The target is a DUF306 domain-containing protein from Spirosoma.

Target sequence: MKTGIIAILAMMLCFGCEQAQDSPSTITDPQQLLGDWRLINPASSFKTTLSVGIDQPSGGTVSGIYSLKFTGDAAVNTYITTALLVNSATGSIDVSAITTTKVAGSPDAMLFEQSYYTKLKAATRYELTSPNTLRLYSGSSTSDRLIFEKLN

Starting nanobody, numbered sequentially along the chain: QVQLVESGGGPVEAGGSLRLSCAASGRTLDNYHVAWFRQAPGKEREFLSVLFAGVTTPSIADSVKGRFTMSRDPAKITVYLQMNGLKPEDTAVYYCAAAPRGSLGSYYYTEEGYDWGQGTQVTVSS

Structure prediction before any mutation:
């Protein structure tokens, strides 16, 4: 299990990441993703959150790949999935099928929630544009994105 | 399901190089994670490398890092495993494996979740 190695790398890489905070960056330290985030784009009145935690440590022989658990509240339902950080230098991720509760809500809330799940499942890249701002992108487009703010 | 065909195996002398190819029948692999495994006689299948969908830099197992690498051709039809500095202990059947984006979960290094080719034999003589 590589849990201890991940923690050590996170601490070491954090000291090297004091750069201009307004510049987009890709961070090699998965510890920067851990914690609770709230969705700020697309904007809505619906509470939508993303909690990022450690999934089971990989038993494989490839360093630099990290398995994270994504959980949260969408507009109506809660959800869980796994996201692999497959290349932290480029911010590449692979999001697994999303498991949700199946509670009914208002049509607007359910449409917003479905759109959120679609974008989350389609995410292929992340960026930390500041210590408290996370962006998830699908494909090569920068226009179809989820933007989160860190909760503290 | 995707049908995969490996090629490029064969005999090679120690220190030599081989390039293995993997292709799917009648389709591209650009939305697939593609991996290489090998199985030596009497051993379990060993993970070697993976090239995740949408990623150009392969992830290589530590046991072969520096000697093996992967790439996709520009048309995304063929995936290659380049093997350099081959040793007799690299003798094995080499398998290409593929899984659609989002279907592997945390266990990309195991046999689960993949469609498999039939394998190609690599034999390294001393």
């Amino acid at each position: 299990m590589k849990t201890g190695i991940i923690a050590i790398l996170a601490m070491m890489l954090c000291f090297g990441c004091e750069q201009a905070q307004d510049s987009p960056s890709t961070i090699t330290d998965p510890q920067q993703l851990l914690g609770d985030w709230r969705l700020i784009n697309p904007a809505s009145s619906f509470k939508t959150t993303l909690s990022v935690g450690i999934d089971q440590p990989s038993g494989g022989t490839v360093s630099g790949i990290y398995s994270l658990k994504f959980t949260g509240d969408a507009a109506v339902n809660t959800y869980i999935t796994t996201a692999l950080l497959v290349n932290s230098a480029t911010g590449s991720i692979d999001v697994s099928a999303i498991t949700t509760t199946k509670v009914a809500g208002s049509p607007d809330a359910m449409l917003f929630e479905q759109s959120y799940y679609t974008k989350l499942k389609a995410a292929t890249r992340y960026e930390l544009t500041s210590p408290n701002t996370l962006r998830l992108y699908s494909g090569s487009s920068t226009s179809d994105r989820l933007i989160f703010e860190k909760l503290n | 399901q995707v049908q995969l065909v490996e090629s490029g195996g064969g005999p090679v002398e120690a220190g030599g190089s081989l390039r293995l190819s993997c292709a799917a029948s009648g389709r591209t692999l650009d939305n697939y994670h593609v991996a290489w495994f090998r199985q030596a006689p009497g051993k379990e299948r060993e993970f070697l490398s993976v090239l995740f969908a949408g990623v150009t830099t392969p992830s290589i197992a530590d046991s072969v890092k520096g000697r093996f690498t992967m790439s996709r051709d520009p048309a995304k039809i063929t995936v290659y495993l380049q093997m350099n500095g081959l040793k007799p202990e690299d003798t094995a059947v080499y398998y290409c494996a593929a899984a659609p984006r989002g279907s592997l979960g945390s266990y990309y290094y195991t046999e689960e979740g993949y469609d498999w080719g039939q394998g190609t034999q690599v034999t390294v003589s001393s």

All structures and outcomes were computed by a prediction model, and none was measured in a laboratory.

## Trial 1: S103E

The CDR3 edit S103E left predicted binding essentially unchanged and was not kept. Neither serine nor glutamate touched the target consistently, which probably explains why the added charge mattered little.

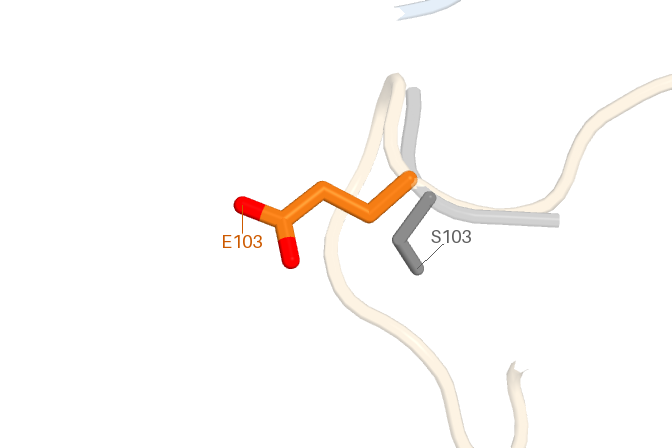
S103E, with the old side chain in gray and the new one in orange; target residues, blue in close-ups, are too distant to appear here. In every panel, a dashed line is a polar contact in that particular model; some don't hold up in repeat predictions, and the text doesn't count them.

## Trial 2: R101Y

R101Y, in CDR3, was predicted to destabilize the complex severely and was dropped. Arginine had rested against target Thr124, whereas the tyrosine variant could not be placed reliably. A rigid, neutral ring may be a poor substitute for a flexible cation here.

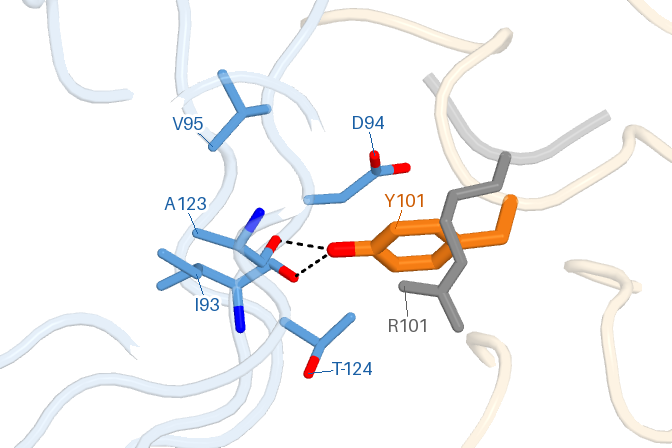
R101Y beside target Ile93, Asp94, Val95, Ala123 and Thr124.

## Trial 3: Y108R

With Y108R in CDR3, the nanobody was a far poorer predicted binder, so Tyr108 stayed. Its ring had lain against target Ile65 and Leu84. The variant gave no dependable binding geometry, but a charged group plausibly suited these nonpolar residues badly.

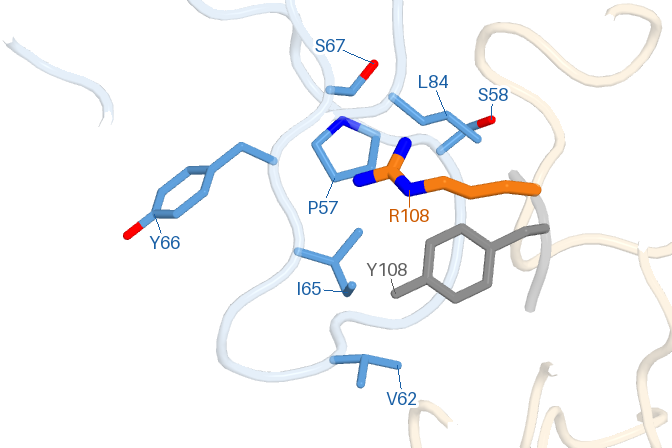
Y108R among target residues including Val62, Ile65 and Leu84.

## Trial 4: V55F

The CDR2 edit V55F came out behind in the prediction and was discarded. Valine had only grazed target Val86, Asn87 and Ser92. Phenylalanine may have been too bulky, although the modelled complex was too uncertain to show this.

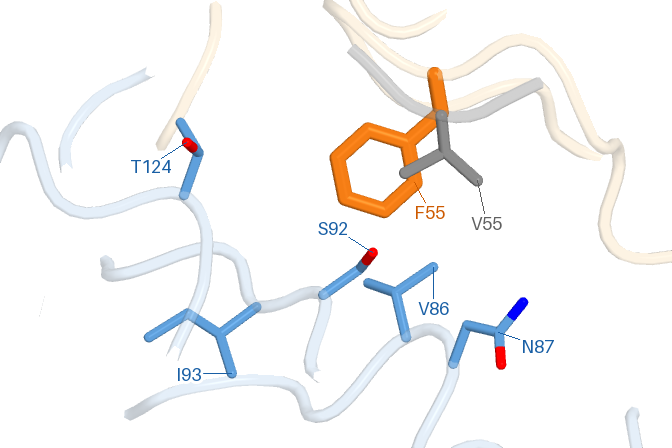
V55F near target Val86, Asn87, Ser92, Ile93 and Thr124.

## Trial 5: G105W

G105W, in CDR3, was expected to reduce affinity sharply, and the starting sequence remained the best design so far. Glycine had brushed target Leu84 and Ser96, while tryptophan yielded no trustworthy arrangement. The loop may need glycine's small size or backbone freedom.

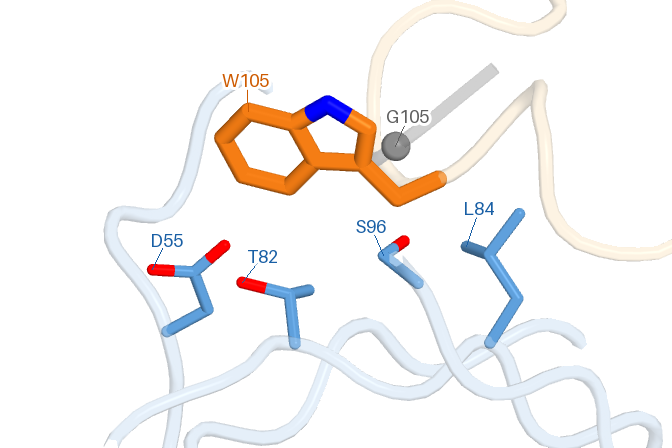
G105W with target Asp55, Thr82, Leu84 and Ser96.

## Trial 6: H33N

H33N, in CDR1, was predicted to boost binding and was carried forward. Histidine had pressed against target Asp94 and hydrogen-bonded to it, whereas asparagine hardly reached it. Binder Gly102 also lost its backbone hydrogen bond to Asp94.

In exchange, binder Phe52 traded target Ile65 for Asp94, binder Val55 settled against target Ser92, and binder Asp62 hydrogen-bonded to the backbone of target Ser63. The benefit may have come from this wider adjustment around a smaller side chain.

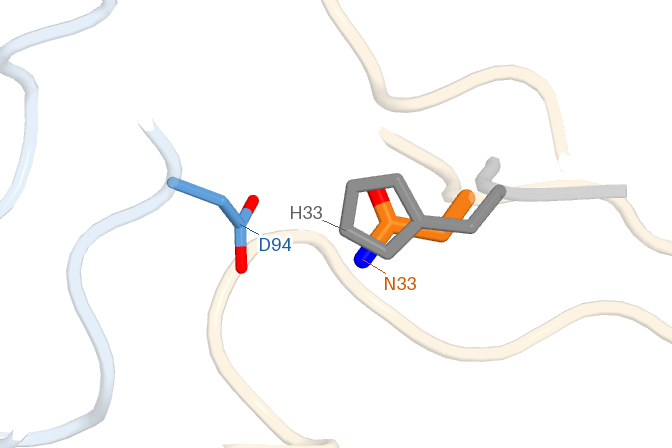
H33N next to target Asp94.

## Trial 7: R101K

R101K produced a better predicted binder and joined H33N in the best design so far. In this background, arginine had touched target Ala122 and hydrogen-bonded to the backbone of target Lys121. Lysine kept that bond and added a salt bridge to target Asp94, suggesting that the shorter cation placed its charge better.

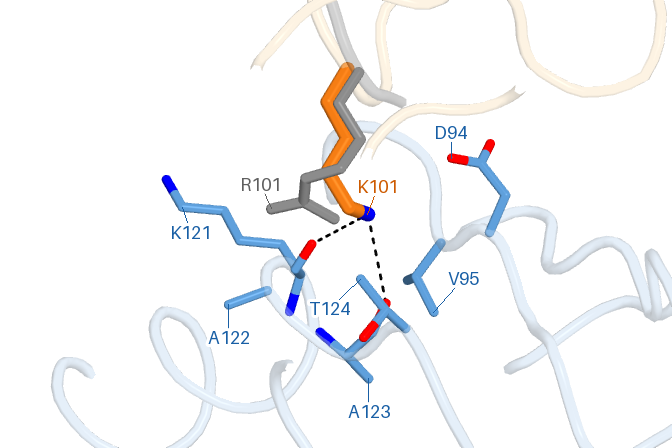
R101K with target Asp94, Val95 and Lys121 through Thr124.

## Trial 8: F52Y

F52Y, in CDR2, fell far behind in the prediction and was not kept. Both rings contacted target Leu84, Val86 and Asp94, but tyrosine lost Ile65. Binder Ser106 and Tyr108 also lost their contacts with target Ser67 and Leu84, respectively, although other contacts formed. Burying a hydroxyl on this largely nonpolar patch may have been costly.

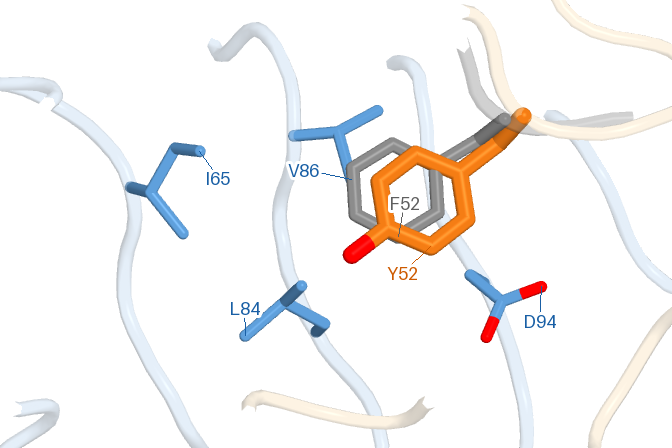
F52Y facing target Ile65, Leu84, Val86 and Asp94.

## Trial 9: Y109H

The CDR3 edit Y109H came out about level in the prediction, and tyrosine was retained. Histidine covered target Gly59 and Gly60 as tyrosine had, adding a hydrogen bond to the Gly59 backbone. Either flat ring apparently suited the exposed glycines in this design.

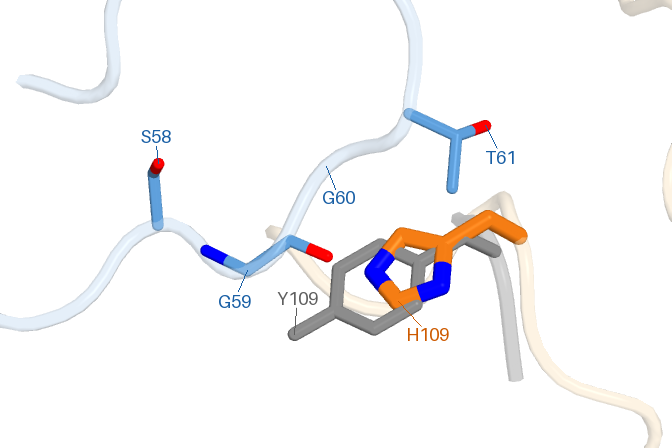
Y109H beside target Ser58, Gly59, Gly60 and Thr61.

## Trial 10: Y109V

Y109V was predicted to diminish binding and was dropped. Valine reached target Gly60 but no longer Gly59, and binder Asp62 lost hydrogen bonds to the backbone of target Thr61 and Ser63. Target Val62 gained contact with binder Tyr108 but lost binder Ser59. A short, branched side chain probably supported this target loop less well than a ring.

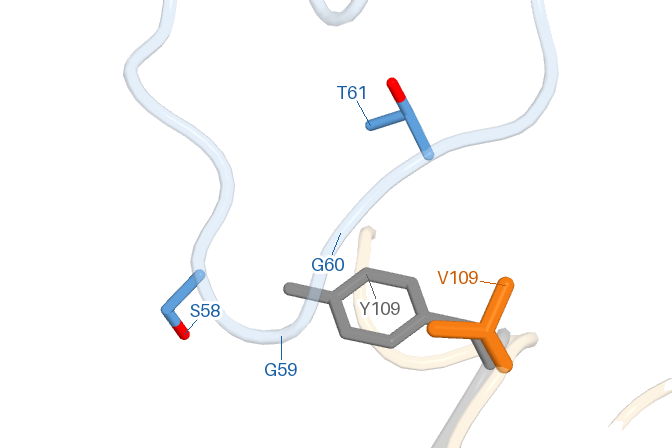
Y109V along target residues Ser58 through Thr61.

## Trial 11: S106W

S106W, in CDR3, was expected to enhance affinity and was adopted alongside H33N/R101K. Serine had offered a hydrogen bond to target Ser67. Tryptophan spread across target Gln56, Pro57, Gly59, Gly60, Ile65, Ser67 and Leu84, and hydrogen-bonded to the Ser58 backbone.

Binder Tyr108 left target Leu84 for Val62 and formed hydrogen bonds to the backbone of target Thr61 and Val62. The indole, with its broad face and hydrogen-bond donor, seemed well suited to the space between the target's loop and strands.

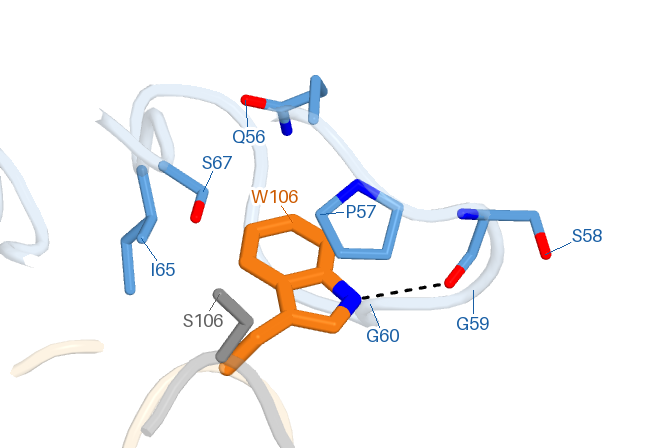
S106W with target Gln56 through Gly60, Ile65 and Ser67.

## Trial 12: Y109H

Repeated on H33N/R101K/S106W, Y109H was predicted to destabilize the complex strongly and was rejected. By now, tyrosine lay across target Gly59, Gly60 and Thr61 and hydrogen-bonded to the Gly60 backbone. Histidine merely skimmed Thr61.

Binder Ser59 and Asp62 lost contacts with the same loop, although binder Asn33 and Gly102 gained hydrogen bonds to target Asp94. The contrast with trial 9 suggests that Trp106 had made the fit at position 109 more demanding.

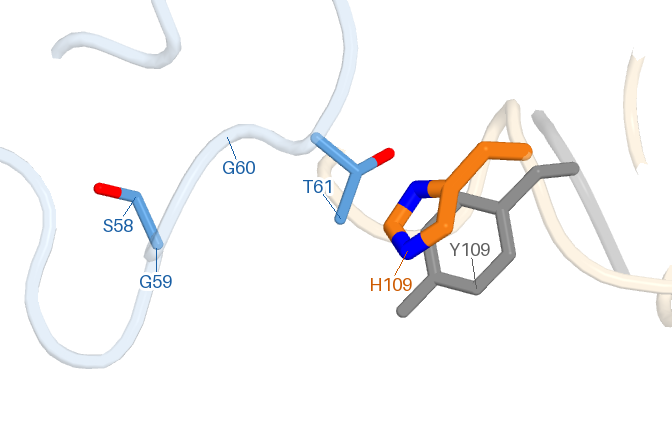
Y109H near target Ser58, Gly59, Gly60 and Thr61.

## Trial 13: S59L

The CDR2 edit S59L gave a poorer predicted binder and was set aside. Leucine kept serine's contact with target Val62 and also reached Ile65 and Val86. However, binder Phe47 lost target Val62, and binder Val55 traded target Ser92 for Thr124. The larger side chain may have gained its contacts at its neighbours' expense.

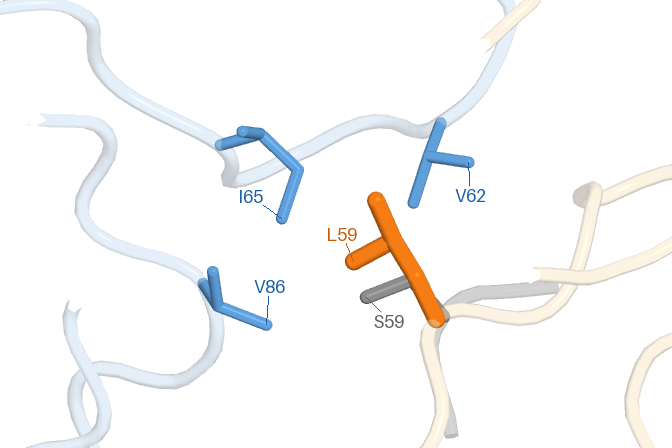
S59L facing target Val62, Ile65 and Val86.

## Trial 14: P58A

P58A, in CDR2, made no appreciable difference to predicted affinity and was not carried forward. Neither residue engaged the target steadily, and proline's backbone constraint appeared dispensable.

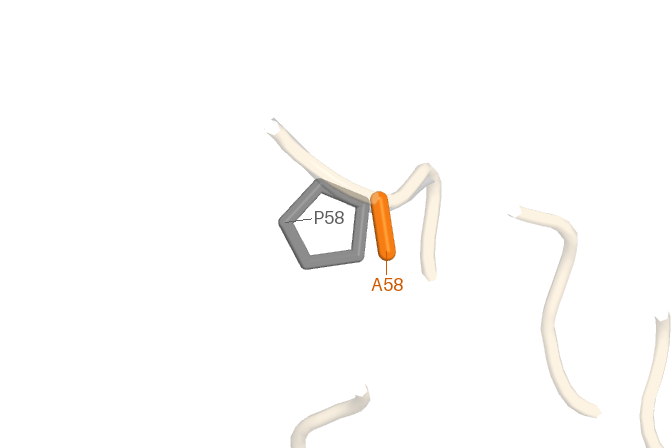
P58A, with no target residue near enough to be drawn.

## Trial 15: D30E

Predicted binding held steady with D30E in CDR1, so Asp30 stayed. The edit lengthened the side chain without changing its charge, and neither form made lasting contact with the target.

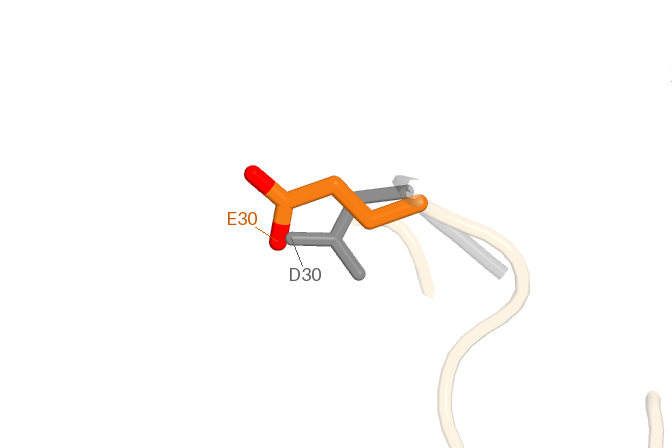
D30E, with no target residue within drawing range.

## Trial 16: Y107R

Y107R, in CDR3, was expected to reduce affinity and was discarded. Tyrosine had lightly touched target Pro57, while arginine found no steady partner. Binder Tyr108 regained target Leu84, but binder Trp106 lost its hydrogen bond to target Ser58 and its contacts with Gly59 and Gly60. Tyr107 may therefore have helped to position the tryptophan.

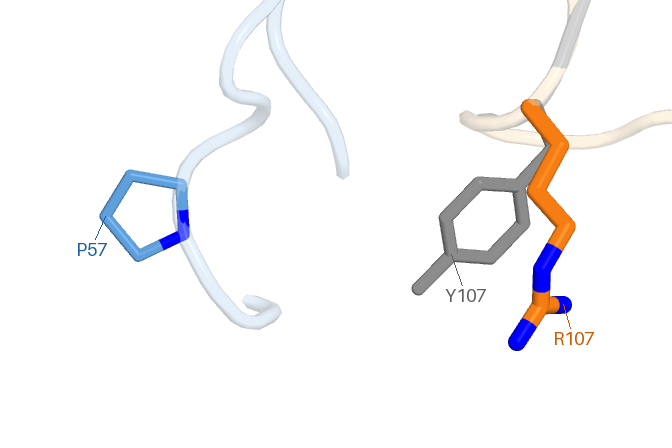
Y107R near target Pro57.

## Trial 17: W106F

W106F was predicted to diminish binding greatly, and tryptophan was retained. Phenylalanine kept only target Gln56, Gly60 and Ser67, and had no side-chain donor for the Ser58 backbone. Binder Tyr109 also lost its hydrogen bond to target Gly60. An aromatic ring alone was apparently insufficient without the indole's reach and polar nitrogen.

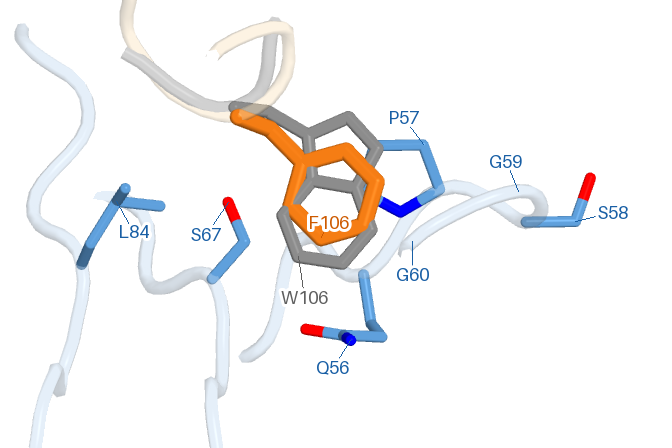
W106F with target Gln56 through Gly60, Ser67 and Leu84.

## Final design and target preferences

The best design overall, H33N/R101K/S106W, came out far ahead of the starting nanobody in the prediction, with a confidently modelled interface.

Final sequence: QVQLVESGGGPVEAGGSLRLSCAASGRTLDNYNVAWFRQAPGKEREFLSVLFAGVTTPSIADSVKGRFTMSRDPAKITVYLQMNGLKPEDTAVYYCAAAPKGSLGWYYYTEEGYDWGQGTQVTVSS

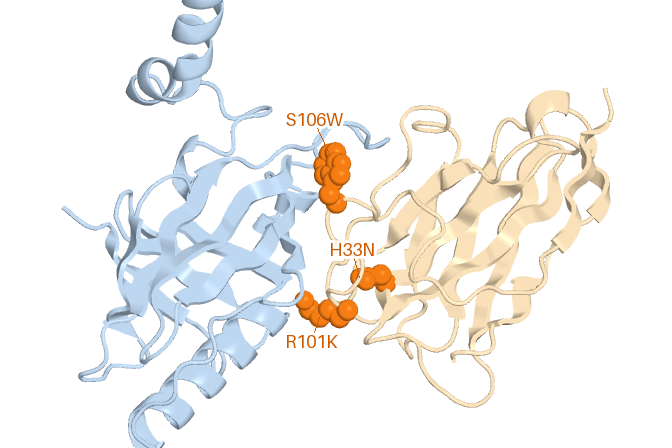
The whole final complex, with the target in pale blue, the binder in pale orange and the H33N/R101K/S106W side chains as orange spheres.

The predictions favor an aromatic CDR3 against the target loop from Gln56 to Ile65. Binder Trp106, Tyr108 and Tyr109 each combined close packing with hydrogen bonding to its backbone, and Tyr107 seemed to assist indirectly. The binder's framework held the same loop, with Phe47 on target Val62 and Asp62 hydrogen-bonded to target Thr61 and Ser63.

Elsewhere, they favor a nonpolar phenylalanine at binder position 52 over target Leu84 and Val86, and lysine at binder position 101 linking target Asp94 to the Lys121 backbone. Compact residues were preferred at binder Asn33, Val55, Ser59 and Gly105, while the edits at positions 30, 58 and 103 mattered little.

In the binder, the predictions argue against added bulk at 55, 59 or 105, tyrosine at 52 or 101, and arginine at 107 or 108. They also disfavor shrinking Trp106 or Tyr109, where even a previously tolerated histidine at 109 became costly once the tryptophan was in place.